Reading a nanobody interface, mutation by mutation

The target is a halobacterial output domain-containing protein from Halobacteriales; the sequence used may be just one domain of it.

Target sequence: MAVTETNATQLPRTDSDELCYRIVSAVAERRGVDADEIEDRLFDVVDVDALDRLLGGPASDAELEVSFTLAGVEVLVTADRTVLVTGVVE

The site spans the target's residues 45 to 69, combining a helical face, a loop and a strand. The binder is a nanobody with three variable loops, CDR1 to CDR3, on a framework.

Starting nanobody: EVQLVESGGGLVQPGGSLRLSCAASDYTVSGNVMGWYRQAPGKGREFVAAILSENVFAYADSVKGRFTISRDNSKNTVYLQMNSLRAEDTAVYYCAALVLPPPPRTYWGQGTQVTVSS

Predicted complex (target, then binder):
């Protein structure tokens, strides 16, 4: 609980970084493949910063959900940033 | 300064269709987050639809299957196609541009009235 120095920096994990991790982990587990492969493909499908911006956007009375296909599965992200893999495509 | 100009609102019968347009200036709609929100009298603003990329869309549950968001990059314009309109869709519809950090900003259009009445 003591503060001894103003040095140091540890970059905090952003909401966008956490969201990326959740998406990659969920899809990699469902497909049984390496997370690195999924991460590369995610960057081709969606800008996770954009997704995070929308989820944290203007207040809304209506529920917001985002869906997309990644690595042959359908991914659903809900307003509270819960990630679900809802089906296999093709 | 980012300017968003909505058009296409009007009076329509239940079951009818309207197409809203949102023309943007000083903001490129491609590669950015564009959305539609609506507000009925005496109610809070609610999310309707957003486009995040060519193949990534979001819709409120109440409009899924009836509304389609799209964009035309050559006209720097975002559209909301509204089919099978119902009385509960009556509201002022606002186009929004959600700018990514740094800093995050939200720009709003002036709003366009949609009235669904028998």
């Amino acid at each position: 609980m003591a503060v001894t120095e103003t040095n140091a920096t540890q970059l905090p994990r952003t909401d966008s970084d956490e969201l990326c991790y959740r998406i990659v982990s969920a899809v990699a587990e469902r497909r049984g493949v390496d997370a690195d492969e999924i991460e590369d493909r995610l960057f081709d499908v969606v800008d996770v910063d954009a997704l995070d911006r929308l989820l944290g956007g203007p207040a809304s009375d209506a529920e917001l959900e985002v869906s997309f296909t990644l690595a042959g599965v359908e991914v659903l992200v809900t307003a509270d940033r819960t990630v679900l893999v809802t089906g296999v495509v093709e | 300064e980012v300017q968003l100009v909505e058009s296409g609102g009007g009076l329509v019968q239940p079951g009818g269709s309207l197409r809203l347009s949102c023309a943007a200036s000083d903001y490129t709609v491609s590669g950015n987050v564009m959305g539609w929100y609506r507000q009925a009298p005496g109610k809070g603003r609610e999310f309707v639809a957003a486009i995040l990329s060519e193949n990534v869309f979001a819709y409120a549950d109440s409009v899924k299957g009836r509304f389609t968001i799209s964009r035309d990059n050559s006209k720097n314009t975002v559209y909301l196609q509204m089919n099978s309109l119902r009385a509960e869709d009556t509201a002022v519809y606002y186009c929004a541009a959600l700018v990514l950090p740094p800093p995050p900003r939200t720009y709003w259009g002036q709003g366009t009235q949609v009235t669904v009445s028998s």

Numbering is sequential along each chain, not by an antibody scheme. All structures and binding effects here are computed estimates, and none has been measured. Each candidate mutates the parent sequence, meaning the best nanobody so far, and is compared with it.

1. What do A50W in CDR2 and P101S in CDR3 do? Result: They are predicted to diminish binding sharply. In the parent, binder Ala50 rests against target Leu54, while Pro101 only grazes target Arg53. The candidate has no reliable pose. Tryptophan may be too large for alanine's space, though the two mutations cannot be separated here.

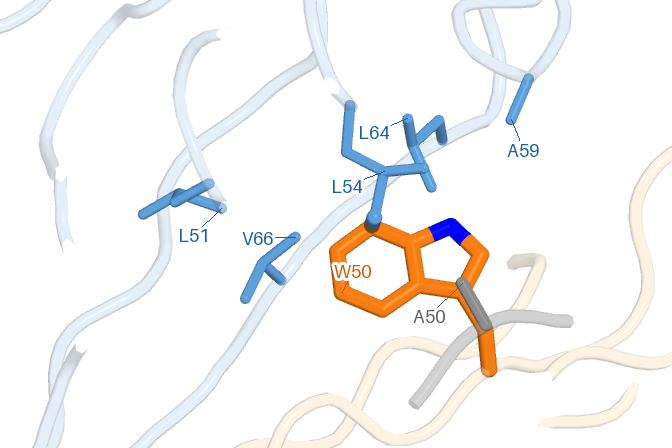
A50W near target Leu51, Leu54 and Val66, with the old side chain gray, the new one orange and target residues blue. The close-ups each come from a single predicted structure, whose polar contacts are dashed; only those that persist from model to model count as bonds in the text.

2. How does A58M in CDR2 fare with V99T in CDR3? Result: The pair is predicted to diminish binding greatly, leaving no dependable pose. Binder Ala58 lies against target Val66, where methionine could crowd the strand. Binder Val99 hydrogen-bonds to target Arg53 through its backbone, which threonine could in principle also do.

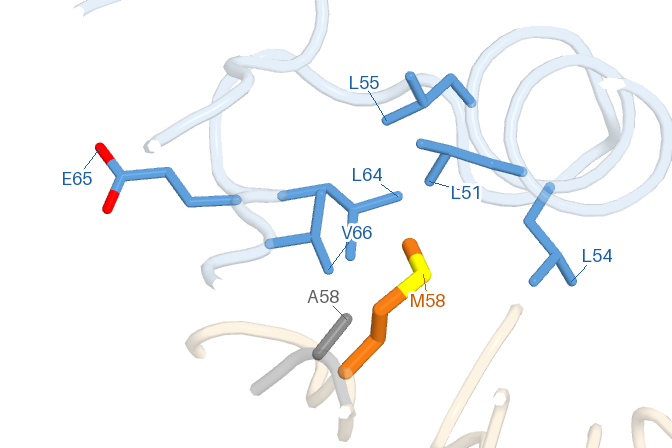
A58M near target Leu54, Leu64 and Val66.

3. What follows from V33W in CDR1 with V99D? Result: Predicted binding is severely diminished, and the placement becomes uncertain. Binder Val33 sits against target Ala50, perhaps too closely to admit tryptophan. Aspartate might seem to suit target Arg53, but binder position 99 meets it through the backbone, so the charge may point elsewhere.

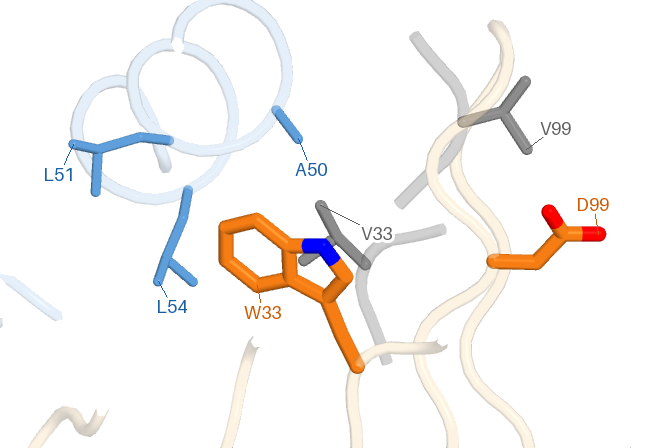
V33W and V99D, with target Ala50, Leu51 and Leu54.

4. What happens with P104L and T106I in CDR3? Result: They are predicted to diminish binding steeply. No trustworthy pose emerges. Binder Pro104 leans on target Arg53, while Thr106 hydrogen-bonds to that arginine and touches target Pro58. Leucine removes proline's backbone restraint and isoleucine removes a hydroxyl; either loss could matter.

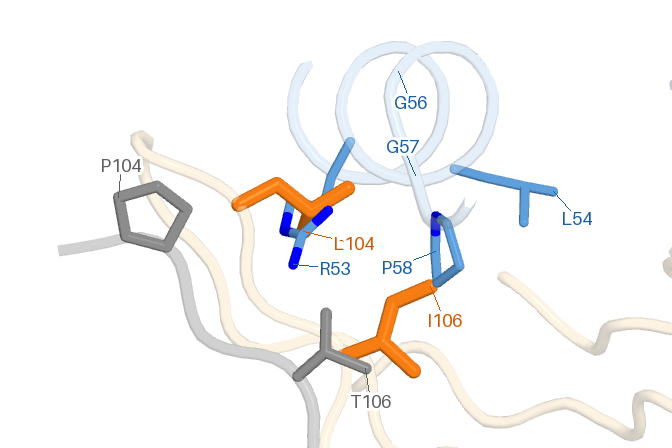
P104L and T106I laid onto the parent's pose, near target Arg53, Leu54 and Pro58.

5. What about V33T with R105E in CDR3? Result: Predicted binding is essentially unchanged, so the parent stays. Binder Thr33 makes lighter contact with target Ala50 than valine does. Binder Glu105 keeps the backbone hydrogen bond to target Arg53, which may explain why reversing the charge is tolerated. The framework gains contacts with target Leu54 and Ala59 but loses those with Ser60, Asp61 and Ala62.

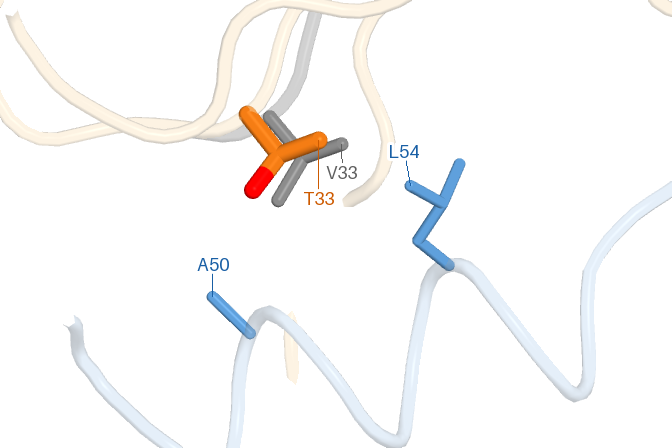
V33T near target Ala50 and Leu54.

6. How do L52T and Y59K in CDR2 compare with the parent? Result: A large drop in binding is predicted, with no credible pose. Binder Leu52 nestles against target Leu51 and Leu54, an oily patch that the shorter, polar threonine probably covers poorly. Binder Tyr59 only brushes target Glu63 and Glu65; any attraction lysine offers there does not rescue the pair.

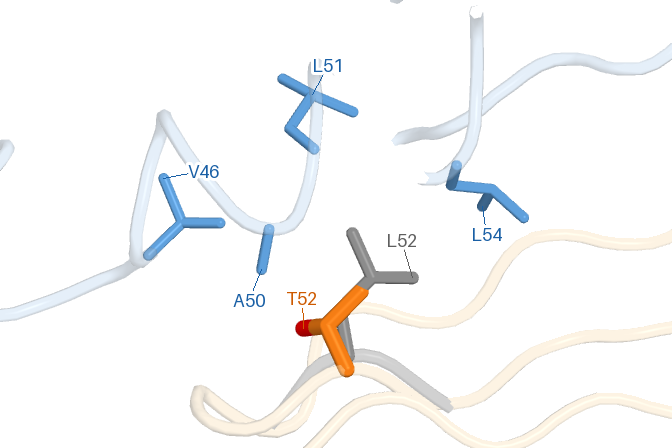
L52T laid onto the parent's pose, near target Val46, Leu51 and Leu54.

7. What comes of F57A in CDR2 with P104L? Result: This candidate is predicted to diminish binding drastically and cannot be placed reliably. Binder Phe57 hardly meets target Val66 and Ser67, so its contacts explain little. Both candidates that put leucine in place of the proline beside target Arg53 fare badly, casting suspicion on P104L without isolating it.

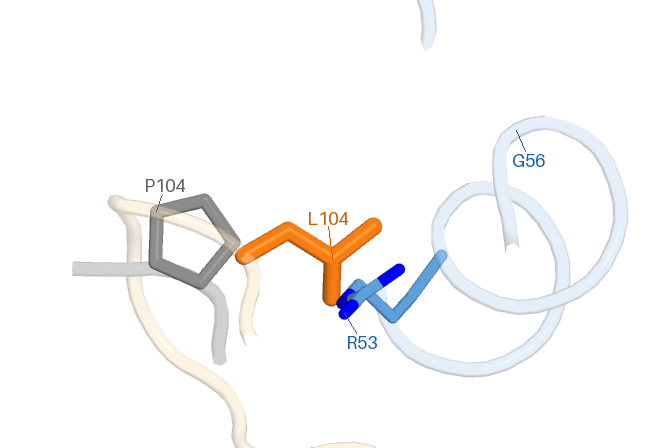
P104L laid onto the parent's pose, near target Arg53 and Gly56.

8. What do F57Y and P104T do? Result: They are predicted to diminish binding. Binder Tyr57 gains a backbone hydrogen bond with target Ser67, and Thr104 still touches target Arg53. The framework trades contacts with target Ser60, Asp61 and Ala62 for one with Ala59, but candidate 5 tolerates those losses. The missing proline restraint is one possible cause.

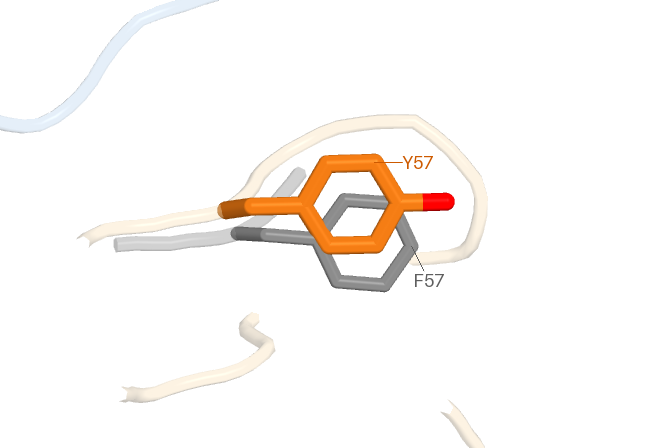
F57Y, with no target residue close enough to be drawn.

9. What is the effect of L52Y with L100Y in CDR3? Result: Binding is predicted to be much diminished, without a convincing pose. Both binder leucines lie on the target's helix, Leu52 against Leu51 and Leu54, and Leu100 against Asp49, Ala50 and Arg53. Broad, rigid rings may fit these spaces poorly.

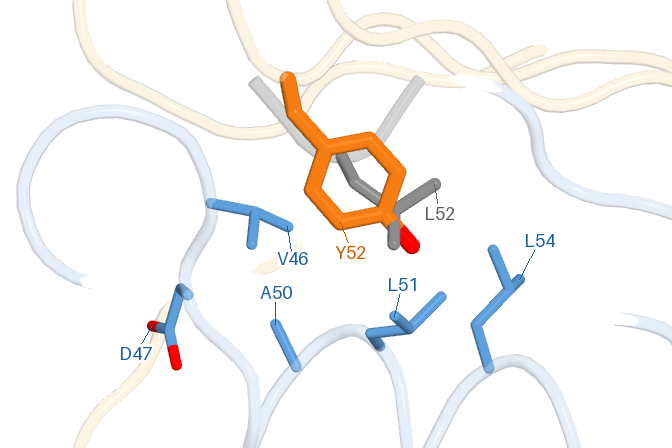
L52Y near target Val46, Ala50, Leu51 and Leu54.

10. How do L98W and L100D in CDR3 fare? Result: The prediction is for heavily diminished binding, and the pose is unresolved. Binder Leu98 fits against target Arg53, Leu54 and Pro58, where tryptophan may clash. Binder Asp100 would replace a nonpolar contact with a negative charge near target Asp49, potentially causing repulsion.

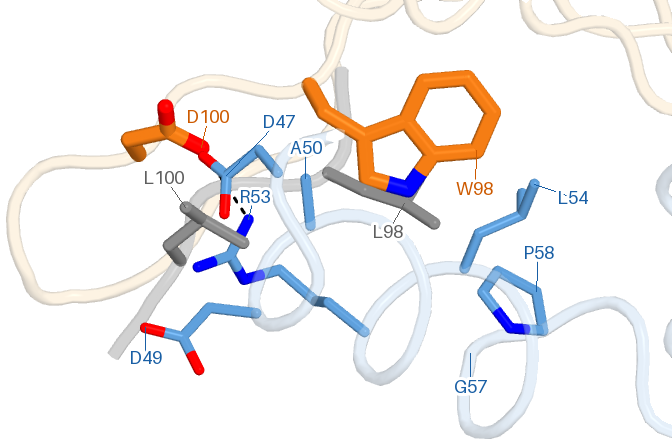
L98W and L100D among target Asp49, Arg53, Leu54 and Pro58.

11. What follows from V33T with S53A in CDR2? Result: The pair is predicted to boost binding and becomes the parent sequence. Binder Thr33 eases away from target Ala50, and Ala53, like the serine before it, just grazes target Val45. Elsewhere, binder Phe57 and Tyr59 gain backbone hydrogen bonds with target Ser67 and Glu65, and binder Phe47 reaches target Leu54. Contacts with target Pro58, Asp61 and Ala62 are lost. Closer pairing along the strand may explain the gain, though neither mutation is tested alone.

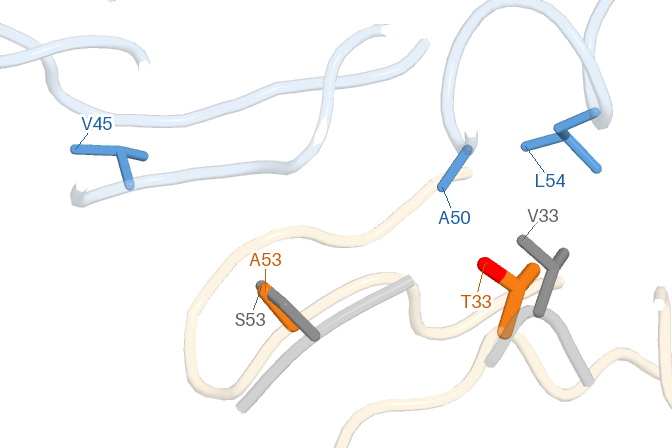
V33T and S53A near target Val45, Ala50 and Leu54.

12. What about L52I with T106E? Result: These are predicted to diminish binding strongly, with no secure pose. Isoleucine is as oily as leucine but branches nearer the backbone, possibly spoiling the fit against target Leu51 and Leu54. Glutamate could attract target Arg53, yet may not reproduce binder Thr106's hydrogen bond to it or its contact with target Pro58.

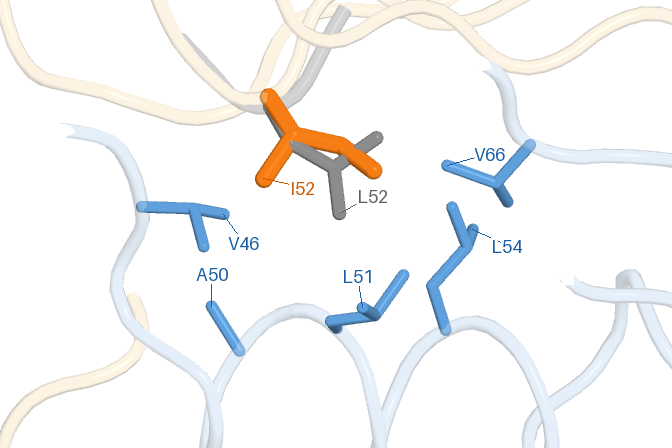
L52I near target Ala50, Leu51 and Leu54.

13. What happens with A53S and L98I? Result: Predicted binding falls steeply, and no reliable pose remains. A53S restores a serine, at the margin of target Val45, that the starting nanobody accommodates. Suspicion therefore leans toward binder Ile98, whose branching may not match leucine's fit against target Arg53 and Leu54.

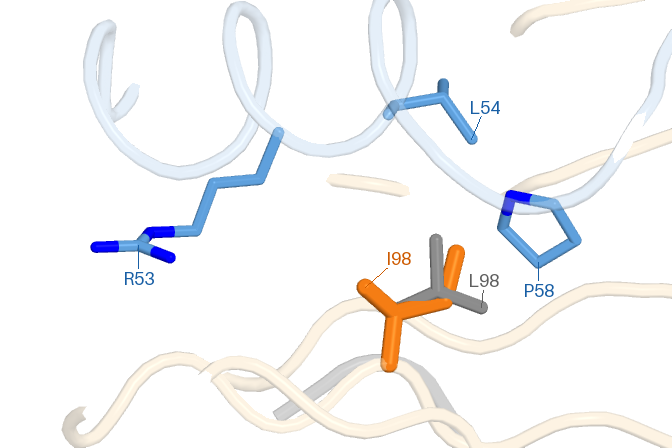
L98I near target Arg53, Leu54 and Pro58.

14. How does Y59T fare with P101S? Result: Together they are predicted to boost binding, and both carry forward. Binder Thr59 keeps the backbone hydrogen bond with target Glu65, and Ser101 remains at the fringe of target Arg53. The benefit may be indirect: binder Tyr37 gains a hydrogen bond to target Pro58's backbone, and binder Phe47 shifts from target Leu54 to Ala59 and Ala62. Binder Ala50 and Ala58 lose their contacts with target Leu54 and Val66. Tolerance of P101S here points toward A50W as the problem in candidate 1.

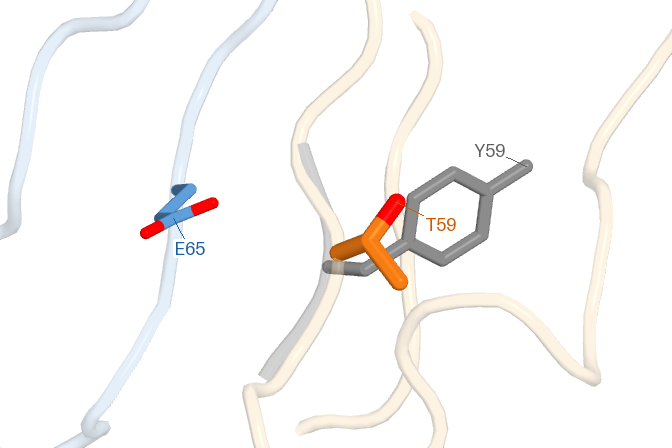
Y59T beside target Glu65.

15. What do L52F and F57R do? Result: They are predicted to diminish binding severely, leaving the placement in doubt. Phenylalanine is nonpolar but may be too wide for binder Leu52's space beside target Leu51 and Leu54. Binder Phe57 bonds to target Ser67 through its backbone, so that contact does not explain any harm from arginine.

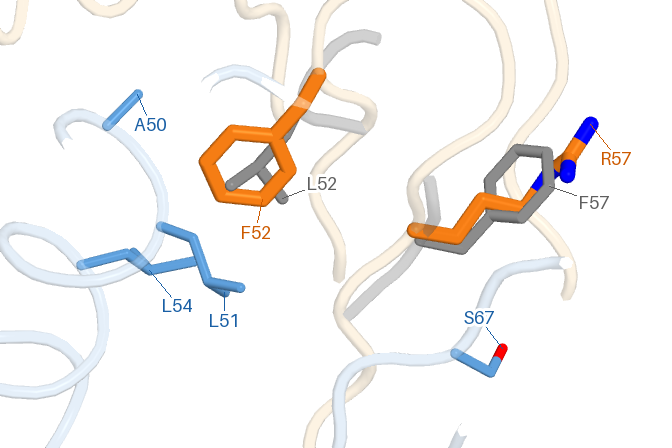
L52F and F57R, with target Ala50, Leu51, Leu54 and Ser67.

16. What comes of N55G in CDR2 with S101D? Result: A boost in binding is predicted, making this the parent sequence. Binder Asp101 turns a glancing contact with target Arg53 into a salt bridge, which plausibly outweighs repulsion from nearby target Asp47. Binder Gly55, like asparagine, only skims target Ser67, Phe68 and Thr69, but may help CDR2 turn. Their contributions cannot be separated.

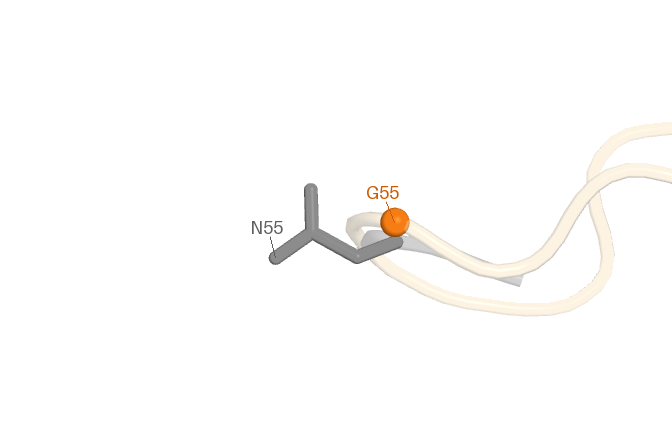
N55G, with no target residue close enough to be drawn.

17. What is the effect of G55L with F57V? Result: Binding is predicted to diminish greatly, with no dependable pose. Binder Gly55 has little contact to lose, but leucine allows fewer backbone angles. That restriction, or the loss of Phe57's ring, might disturb CDR2's pairing with target Ser67.

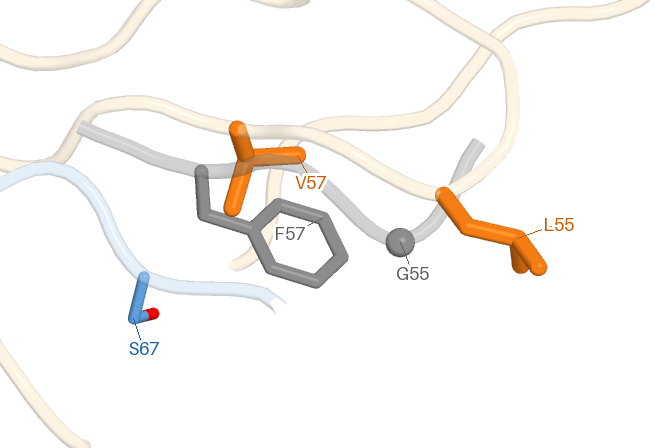
G55L and F57V near target Ser67.

The best design overall is candidate 16, carrying V33T, S53A, N55G, Y59T and P101D relative to the start. It is predicted to bind far better, with a confidently modelled interface.

Best nanobody: EVQLVESGGGLVQPGGSLRLSCAASDYTVSGNTMGWYRQAPGKGREFVAAILAEGVFATADSVKGRFTISRDNSKNTVYLQMNSLRAEDTAVYYCAALVLDPPPRTYWGQGTQVTVSS

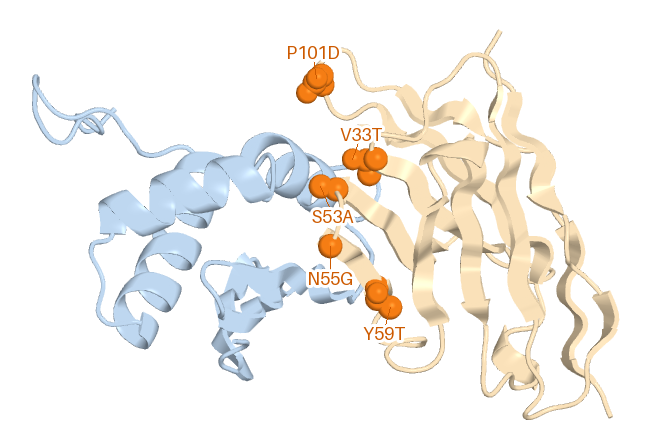
The whole final complex, with the target pale blue, the binder pale orange and side chains that differ from the start as orange spheres.

What does this target want? On its helical face and neighbouring loop, the predictions favor medium-sized nonpolar side chains. Binder Leu52 covers target Leu51 and Leu54, and binder Val56 covers target Val45, Val46 and Phe68. Binder Leu100 spans target Ala50, Arg53, Leu54 and Pro58, with binder Leu98 also against Pro58. Target Arg53 suits an acid at binder position 101, with Pro102 alongside.

Along the target's strand, the predictions favor backbone pairing of binder Phe57, Thr59 and Asp61 with target Ser67, Glu65 and Glu63, respectively. The framework also supplies Lys64's salt bridge to target Glu65, Tyr37's hydrogen bond to target Pro58, and Phe47's ring against target Ala59, Ala62 and Leu64.

Since every mutation is tested with a partner, the cautions are inferences. The predictions favor small residues at binder positions 33, 50, 53, 55 and 58, and retaining Phe57, Val99, Pro104 and Thr106. Above all, they argue against replacing binder Leu52, Leu98 or Leu100, whether with rings, polar groups or, at 52 and 98, even isoleucine.